A loop tyrosine, contacted by several antibody side chains at once, marks this site on a DUF4280 domain-containing protein from Acinetobacter. The binder is an antibody Fv, numbered sequentially along each chain. All structures and changes in binding described here are computed from predicted interfaces, not measured.

Target sequence: MIRTLFLSLLLASPLTYAANWSCKNHDFEIYCGARGCEINQENFTPMYIQLQQAGELKVCAYSACWSGQAKILYDRQHLLASANELAMDGQKDIAANFILAINENNQTGFIQGEGFAMPVQCEPEK

Starting design: VH: EVQLVQSGAEVKKPGASVKVSCKASGYTITRYATHWVRQAPGQGLEWIGYIYLRYGYTTYARKFQGRVTMTADTSTSTVYMELSSLRSEDTAVYYCARDPDNGDFALYYWGQGTLVTVSS VL: DVQVTQSPSSLSASVGDRVTITCRSSQSSPWSMDKLLLSWYLHKPGKAPQLLIYEASSRASGVPDRFSGSGSGTDFTLTISSLQPEDFATYYCQQYDDGAYTFGQGTKVEIK

Structure prediction before any mutation:
Amino acid sequence: MIRTLFLSLLLASPLTYAANWSCKNHDFEIYCGARGCEINQENFTPMYIQLQQAGELKVCAYSACWSGQAKILYDRQHLLASANELAMDGQKDIAANFILAINENNQTGFIQGEGFAMPVQCEPEK
Amino acid sequence: EVQLVQSGAEVKKPGASVKVSCKASGYTITRYATHWVRQAPGQGLEWIGYIYLRYGYTTYARKFQGRVTMTADTSTSTVYMELSSLRSEDTAVYYCARDPDNGDFALYYWGQGTLVTVSS
Amino acid sequence: DVQVTQSPSSLSASVGDRVTITCRSSQSSPWSMDKLLLSWYLHKPGKAPQLLIYEASSRASGVPDRFSGSGSGTDFTLTISSLQPEDFATYYCQQYDDGAYTFGQGTKVEIK
Repeated sequence: MIRTLFLSLLLASPLTYAANWSCKNHDFEIYCGARGCEINQENFTPMYIQLQQAGELKVCAYSACWSGQAKILYDRQHLLASANELAMDGQKDIAANFILAINENNQTGFIQGEGFAMPVQCEPEK
Repeated sequence: EVQLVQSGAEVKKPGASVKVSCKASGYTITRYATHWVRQAPGQGLEWIGYIYLRYGYTTYARKFQGRVTMTADTSTSTVYMELSSLRSEDTAVYYCARDPDNGDFALYYWGQGTLVTVSS
Repeated sequence: DVQVTQSPSSLSASVGDRVTITCRSSQSSPWSMDKLLLSWYLHKPGKAPQLLIYEASSRASGVPDRFSGSGSGTDFTLTISSLQPEDFATYYCQQYDDGAYTFGQGTKVEIK
């Protein structure tokens, strides 16, 4: 009487700590160029930021968007996304670098890249 | 007040080029994309592309790639669209347009249009 | 490239009628917020187009309450709750997706 024991392989799902996030600032923009920084509170198109939990990042400014893969450092309270050479509207020869930081406790963030350096308000998406 | 004022009507022969101007006032043209849209007689609206001056970037619809060039003169707040190798089907009203103040990916401000007629 | 199809191509209506126009896109964006990036325009001959609705449902400044938009992803609707004499025009939807701006073929609203 031989009983074959099948060892079931348990596949553990990867732990996922990040939600999808969207971030905006509807109140103002801050841009820093060679002649200094300026705040625009009127007649600006809000910068628009989307981060997927798999690390895809999209940053839109003035009807143009950069997108690509970010490296994420996540400690369950803070999220830092660092993205290099994000392609503008799919064109890799026009590329930009961005850093996005999110404080998950109060859902505030910071975006830096292409002269922008400003706080943002973020919200998780399901 | 945002305004977009375009150059006057043009009559061109097949194979020529046309350069339409769009003079902006009431905002800084380097901060917004300027789009071009056309409508041929009896046809719908057709997006041509945009120029985004902050980064010196242009995007053209695939149909126009290789025949269209967009440029600007920031000192006169003027954007240009040049269409080359003109054909009779390029006869259309050409519009410049800009996105809304608080919304993206739509065209709120429009120029008055420029009729370009391509005929033998 | 995204393809955008409007229905109907034309319609006849009377002042006071409720009018519904649909716009269908060949694909939906993978970005949750971008699923709403569809706009509606009114266009009369000899005039520049006029933005009515952006972001699927947001009414542009100065646009009357009788205009409303709805939808997400691939299916969108413009509704005119009570048609007025100035509303006889051609209507276009326009989708943004991945750097491209695509207009529908248009819907002509004619007086009955």

The heavy chain surrounds that tyrosine, target Y62, while light-chain CDR-L1 lies across the strands bearing target Q50 and K58. Each round is compared with the working design, the best variant so far.

## Round 1: light-chain W31Q

In the light-chain W31Q variant, the predicted interaction with the target is greatly weakened. The tryptophan rests against target Q50, Q52, E56, L57 and K58. The variant cannot be placed reliably, but glutamine probably lacks the broad surface needed to cover these strand residues. The starting design stays.

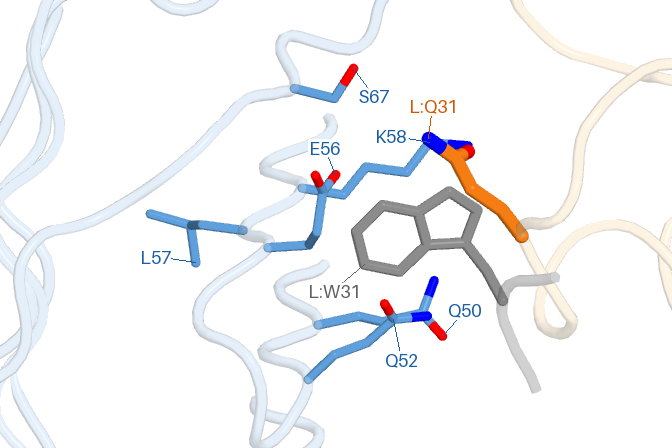
Light-chain W31Q is overlaid on the earlier pose near target Q50, Q52 and K58, with the old side chain gray, the new one orange and target residues blue. Throughout, dashed lines are the polar contacts of just the one model drawn; a bond that most other predictions lack is treated as absent in the text.

## Round 2: light-chain M33D

The light-chain M33D variant is predicted to bind far less tightly than the working design and is dropped. Methionine lies against target Y48 and Q50, and its backbone hydrogen-bonds to Q50. No dependable structure emerges with aspartate, whose short, charged side chain is likely costly to bury here.

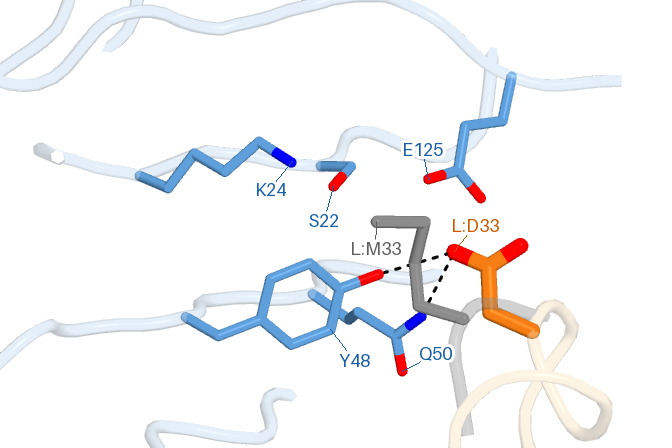
Light-chain M33D is shown with target S22, Y48 and Q50.

## Round 3: heavy-chain Y32F/G103T, light-chain W31E

Grafting heavy-chain Y32F/G103T and light-chain W31E onto the working design greatly loosens its modelled grip. Heavy-chain Y32 hydrogen-bonds to the backbone of target N43 and F44, which phenylalanine's side chain cannot do, while G103 only brushes target T45. The new contacts are uncertain. Losing the tryptophan could suffice, given round 1, but the edits are not separated and none is kept.

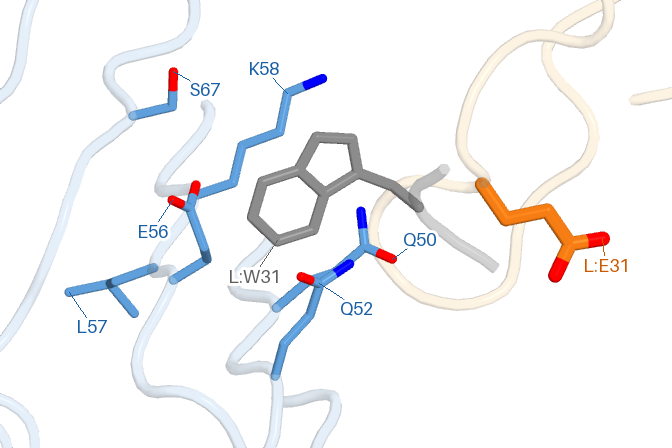
Light-chain W31E is overlaid on the earlier pose beside target Q50, E56 and K58.

## Round 4: heavy-chain Y57A, light-chain D34G/Y101F

Heavy-chain Y57A with light-chain D34G/Y101F weakens predicted binding, and the set is dropped. The edits remove a heavy-chain ring lying against target M88, Q91 and I94, and a light-chain carboxylate bonded to target Q50 and K58. Light-chain Y101 only grazes target S63. With three edits and no reliable pose, the loss cannot be assigned.

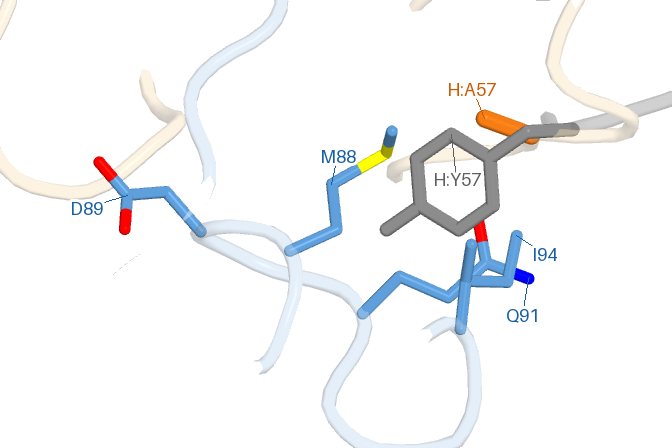
Heavy-chain Y57A is shown with target M88, Q91 and I94.

## Round 5: heavy-chain Y55T/Y57A/D104G

In the heavy-chain Y55T/Y57A/D104G variant, the computed interaction is strengthened, and it becomes the working design. In CDR-H2, T55 keeps contact with target W66 and M88 but loses E114, and A57 retains only M88. Nearby, heavy-chain T59 gains hydrogen bonds to target D89 and Q91. In CDR-H3, glycine replaces an aspartate that hardly reaches target T45 and P46. The new bonds and the removal of a poorly paired charge may both contribute.

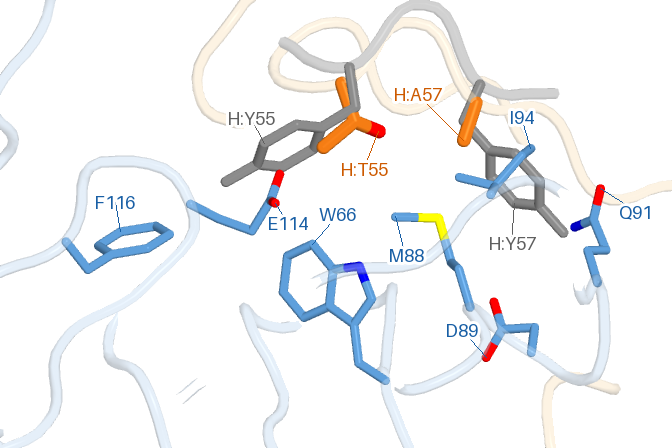
Heavy-chain Y55T/Y57A is shown with target W66, M88, D89, Q91 and E114.

## Round 6: heavy-chain G103I

The heavy-chain G103I variant is predicted to bind more tightly and is carried forward. Isoleucine, like glycine, only skims target P46 and Y62. Elsewhere, heavy-chain N102 gains a hydrogen bond to the backbone of target E42, and heavy-chain T55 reaches target A64. The benefit may be indirect, with the branched residue restricting CDR-H3 to a useful shape.

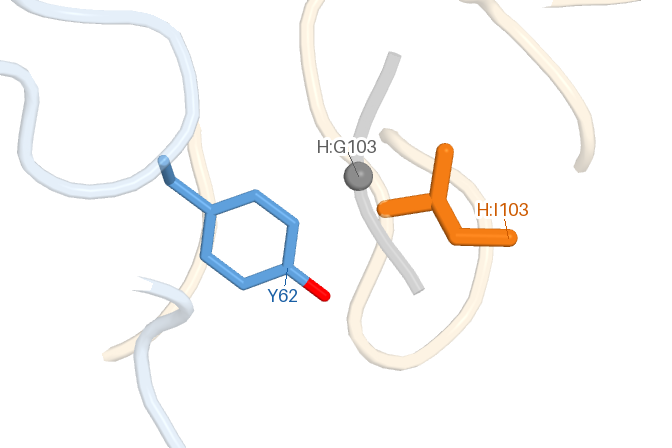
Heavy-chain G103I is shown with target Y62.

## Round 7: heavy-chain G104E

Adding heavy-chain G104E greatly loosens the predicted grip, so glycine stays. Glutamate turns a marginal contact with target Y62 into closer packing, but heavy-chain Y32 and P100 lose hydrogen bonds to target N43 and Y62, respectively. A large, charged side chain here probably displaces its neighbours.

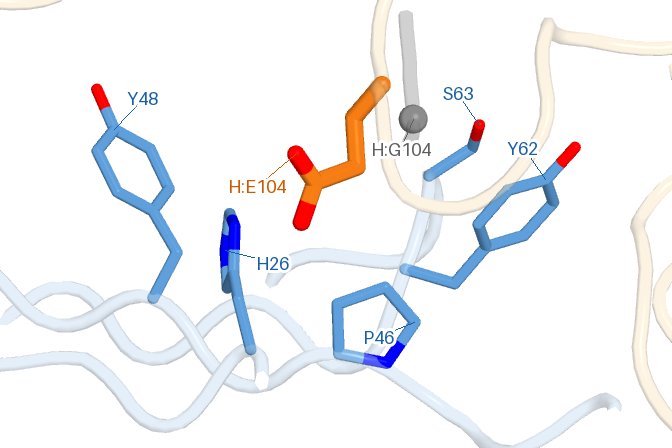
Heavy-chain G104E is shown with target P46, Y48, Y62 and S63.

## Round 8: heavy-chain D99E/F105Q, light-chain G99F

Heavy-chain D99E/F105Q with light-chain G99F leaves predicted binding about as it is, and the set is not adopted. Heavy-chain F105Q trades packing against target Y48, C60, S63 and C65 for a hydrogen bond to the Y62 backbone, while D99E adds one to the target S63 backbone. The new light-chain phenylalanine meets target C65, D89 and G90. Gains and losses plausibly cancel, with one ring partly standing in for the other.

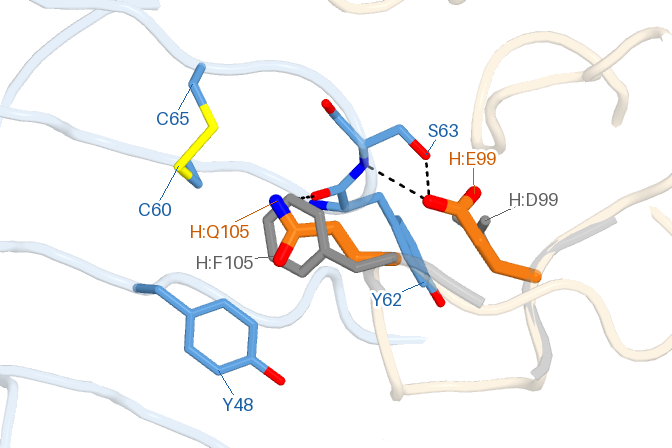
Heavy-chain D99E/F105Q is shown with target Y48, C60, Y62, S63 and C65.

## Round 9: light-chain D34G

In the light-chain D34G variant, the modelled interaction is weakened, and aspartate is retained. Its salt bridge to target K58 and hydrogen bond to Q50 disappear, and glycine makes no lasting contact. This suggests that the charge pairing is useful and that its loss contributes to round 4.

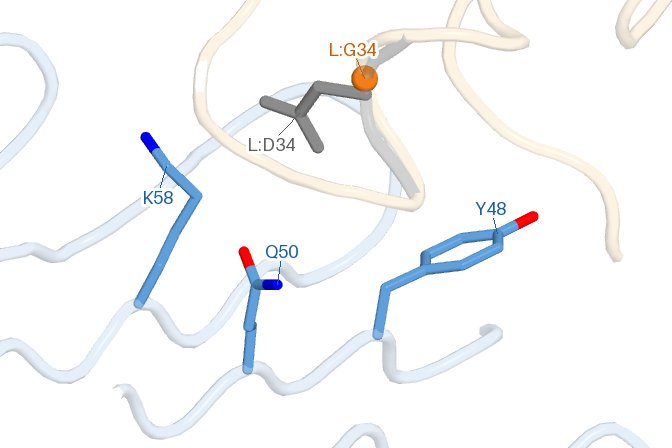
Light-chain D34G is shown with target Y48, Q50 and K58.

## Round 10: heavy-chain Y52N/F105R, light-chain W31R

The variant combining heavy-chain Y52N/F105R with light-chain W31R is expected to bind far less tightly and is dropped. Three rings go at once: heavy-chain Y52 from target A61, Y62 and A64, heavy-chain F105 from the patch around target C60, and light-chain W31 from the strands. The resulting pose is uncertain, but the polar replacements probably cannot reproduce that packing.

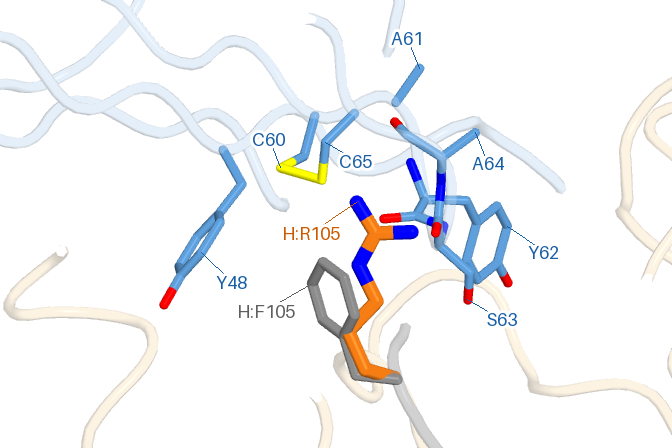
Heavy-chain F105R is overlaid on the earlier pose among target Y48, C60, Y62 and C65.

## Round 11: heavy-chain D101G

Introducing heavy-chain D101G loosens the computed grip, so aspartate stays. Neither residue makes much contact: aspartate brushes target Y62, and glycine F44 and T45. Surrounding hydrogen bonds rearrange, with those from heavy-chain R31 to target N43 and heavy-chain R54 to target T45 breaking as others form. The aspartate may support the loops' arrangement indirectly.

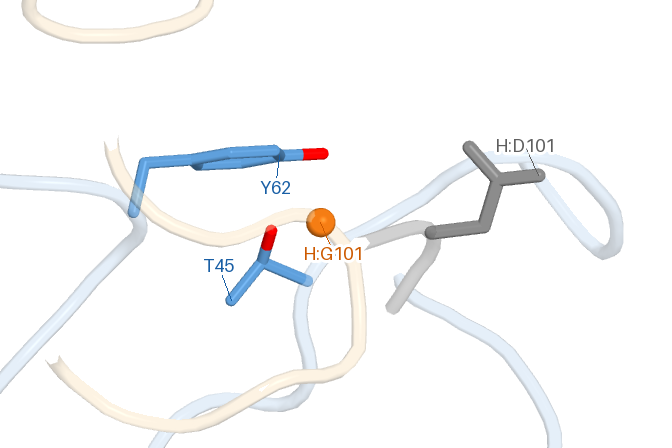
Heavy-chain D101G is shown with target T45 and Y62.

## Round 12: heavy-chain P100L/N102S/G104L

Heavy-chain P100L/N102S/G104L weakens predicted binding and is set aside. L104 gains packing against target T45, Y48 and Y62, but positions 100 and 102 lose their backbone hydrogen bonds to target Y62. The shorter serine also gives up asparagine's contacts with target E42 and F44. Added bulk apparently does not repay these losses.

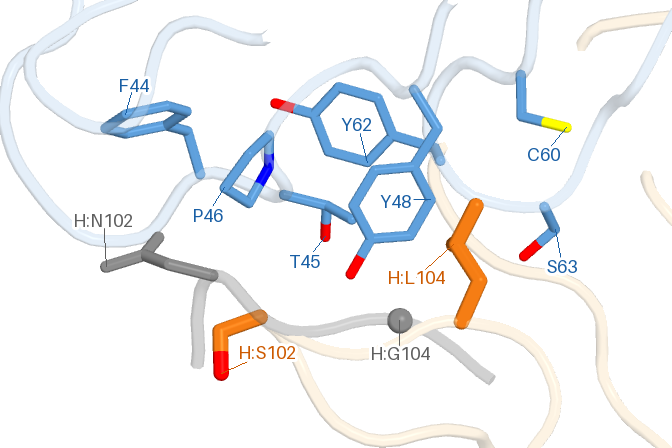
Heavy-chain N102S/G104L is shown with target F44, T45, Y48 and Y62.

## Round 13: heavy-chain R54G/F105P, light-chain M33F

With heavy-chain R54G/F105P and light-chain M33F, the predicted interaction is greatly weakened, and none of the edits is kept. R54G removes a salt bridge to target E29 and contacts with T45 and F116. Of the phenylalanine's partners, heavy-chain P105 retains only target Y48. Light-chain F33 preserves most of methionine's contacts, so the heavy-chain edits are the likelier causes, though neither is isolated.

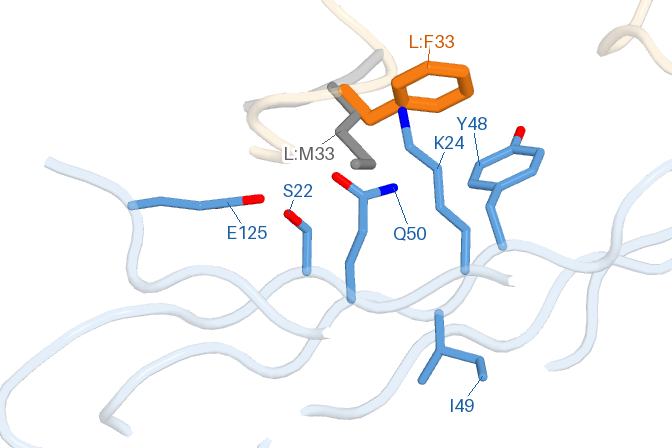
Light-chain M33F is shown with target S22, Y48 and Q50.

## Round 14: heavy-chain Y50R/T55P/I103M

The heavy-chain Y50R/T55P/I103M variant is predicted to bind less tightly and is dropped. Arginine turns a hydrogen bond with target D89 into a salt bridge and engages S63. However, positions 50 and 55 both leave target A64, proline also loses M88, and position 103 remains peripheral. Lost packing or altered loop shape may outweigh the new charge pair.

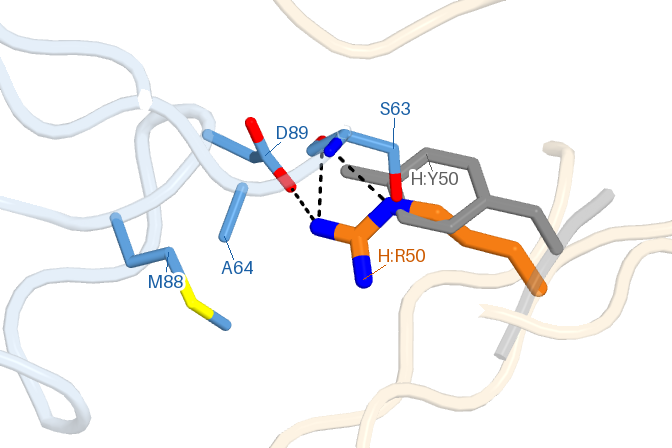
Heavy-chain Y50R is shown with target S63, A64, M88 and D89.

## Round 15: light-chain Y96G

Grafting light-chain Y96G onto the working design greatly loosens its predicted grip, so tyrosine stays. This CDR-L3 residue makes only glancing contact with target K58, S63, C65 and D89, which does not explain so large a loss. The variant has no trustworthy pose; the ring may brace the neighbouring loops.

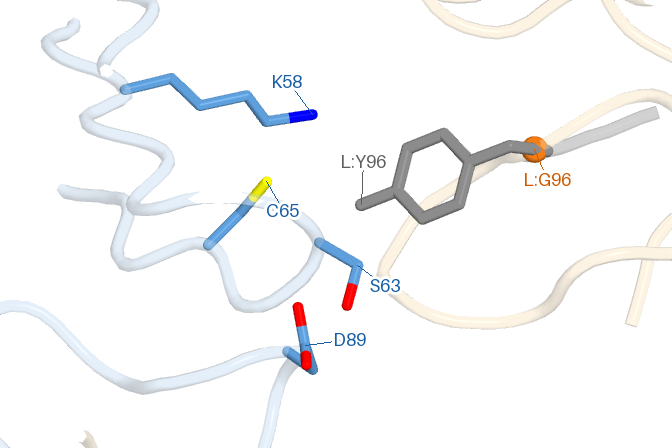
Light-chain Y96G is shown with target K58, S63, C65 and D89.

## Round 16: heavy-chain T59N

Heavy-chain T59N leaves computed binding essentially unchanged and is not adopted. Threonine hydrogen-bonds to target D89 and Q91, whereas asparagine scarcely reaches them. These bonds seem to add little, perhaps because water can replace them, which casts doubt on their role in round 5.

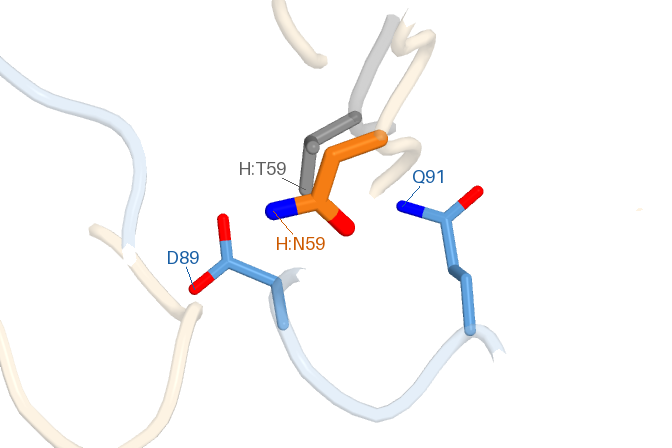
Heavy-chain T59N is shown with target D89 and Q91.

## Round 17: heavy-chain T55Y

In the heavy-chain T55Y variant, the predicted interaction is strengthened, and the edit is kept. The restored tyrosine still meets target W66 and M88, and contacts A61 in place of A64. Its ring probably covers this nonpolar patch better, despite some contacts lost elsewhere. The gain in round 5 therefore likely comes in spite of Y55T.

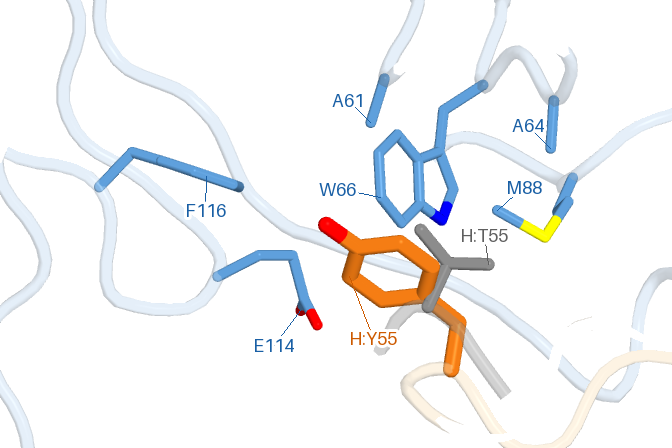
Heavy-chain T55Y is shown with target A61, A64, W66 and M88.

## The resulting design

The best design overall is the round 17 variant, which differs from the start by heavy-chain Y57A/G103I/D104G. It is predicted to bind far more tightly than the start, and its interface is modelled with confidence.

Final design: VH: EVQLVQSGAEVKKPGASVKVSCKASGYTITRYATHWVRQAPGQGLEWIGYIYLRYGATTYARKFQGRVTMTADTSTSTVYMELSSLRSEDTAVYYCARDPDNIGFALYYWGQGTLVTVSS VL: DVQVTQSPSSLSASVGDRVTITCRSSQSSPWSMDKLLLSWYLHKPGKAPQLLIYEASSRASGVPDRFSGSGSGTDFTLTISSLQPEDFATYYCQQYDDGAYTFGQGTKVEIK

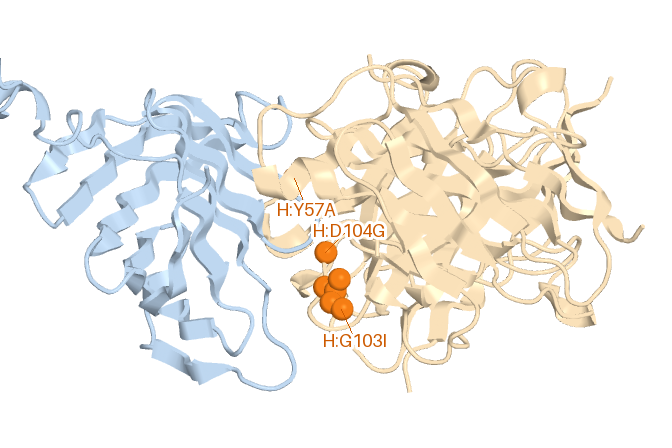
The whole complex shows the target in pale blue and the binder in pale orange, with side chains that differ from the start as orange spheres.

## What the predictions favor

On the light chain, the predictions favor a broad aromatic at 31 and an uncharged, hydrophobic residue at 33 over the strands around target Q50. They also favor aspartate at 34, facing target K58, and tyrosine at 96.

On the heavy chain, they favor tyrosine at 55 against target W66 and M88, while alanine suffices at 57. Around target Y62, the preferred CDR-H3 has aspartate at 101, isoleucine at 103 and glycine at 104. Heavy-chain Y52, R54, N102 and F105 supply packing and polar bonds, although they are changed only alongside other edits.

The predictions argue against polar replacements for light-chain W31 or M33, bulk or negative charge at heavy-chain 104, and trimming a residue to glycine merely because it makes little contact with the target.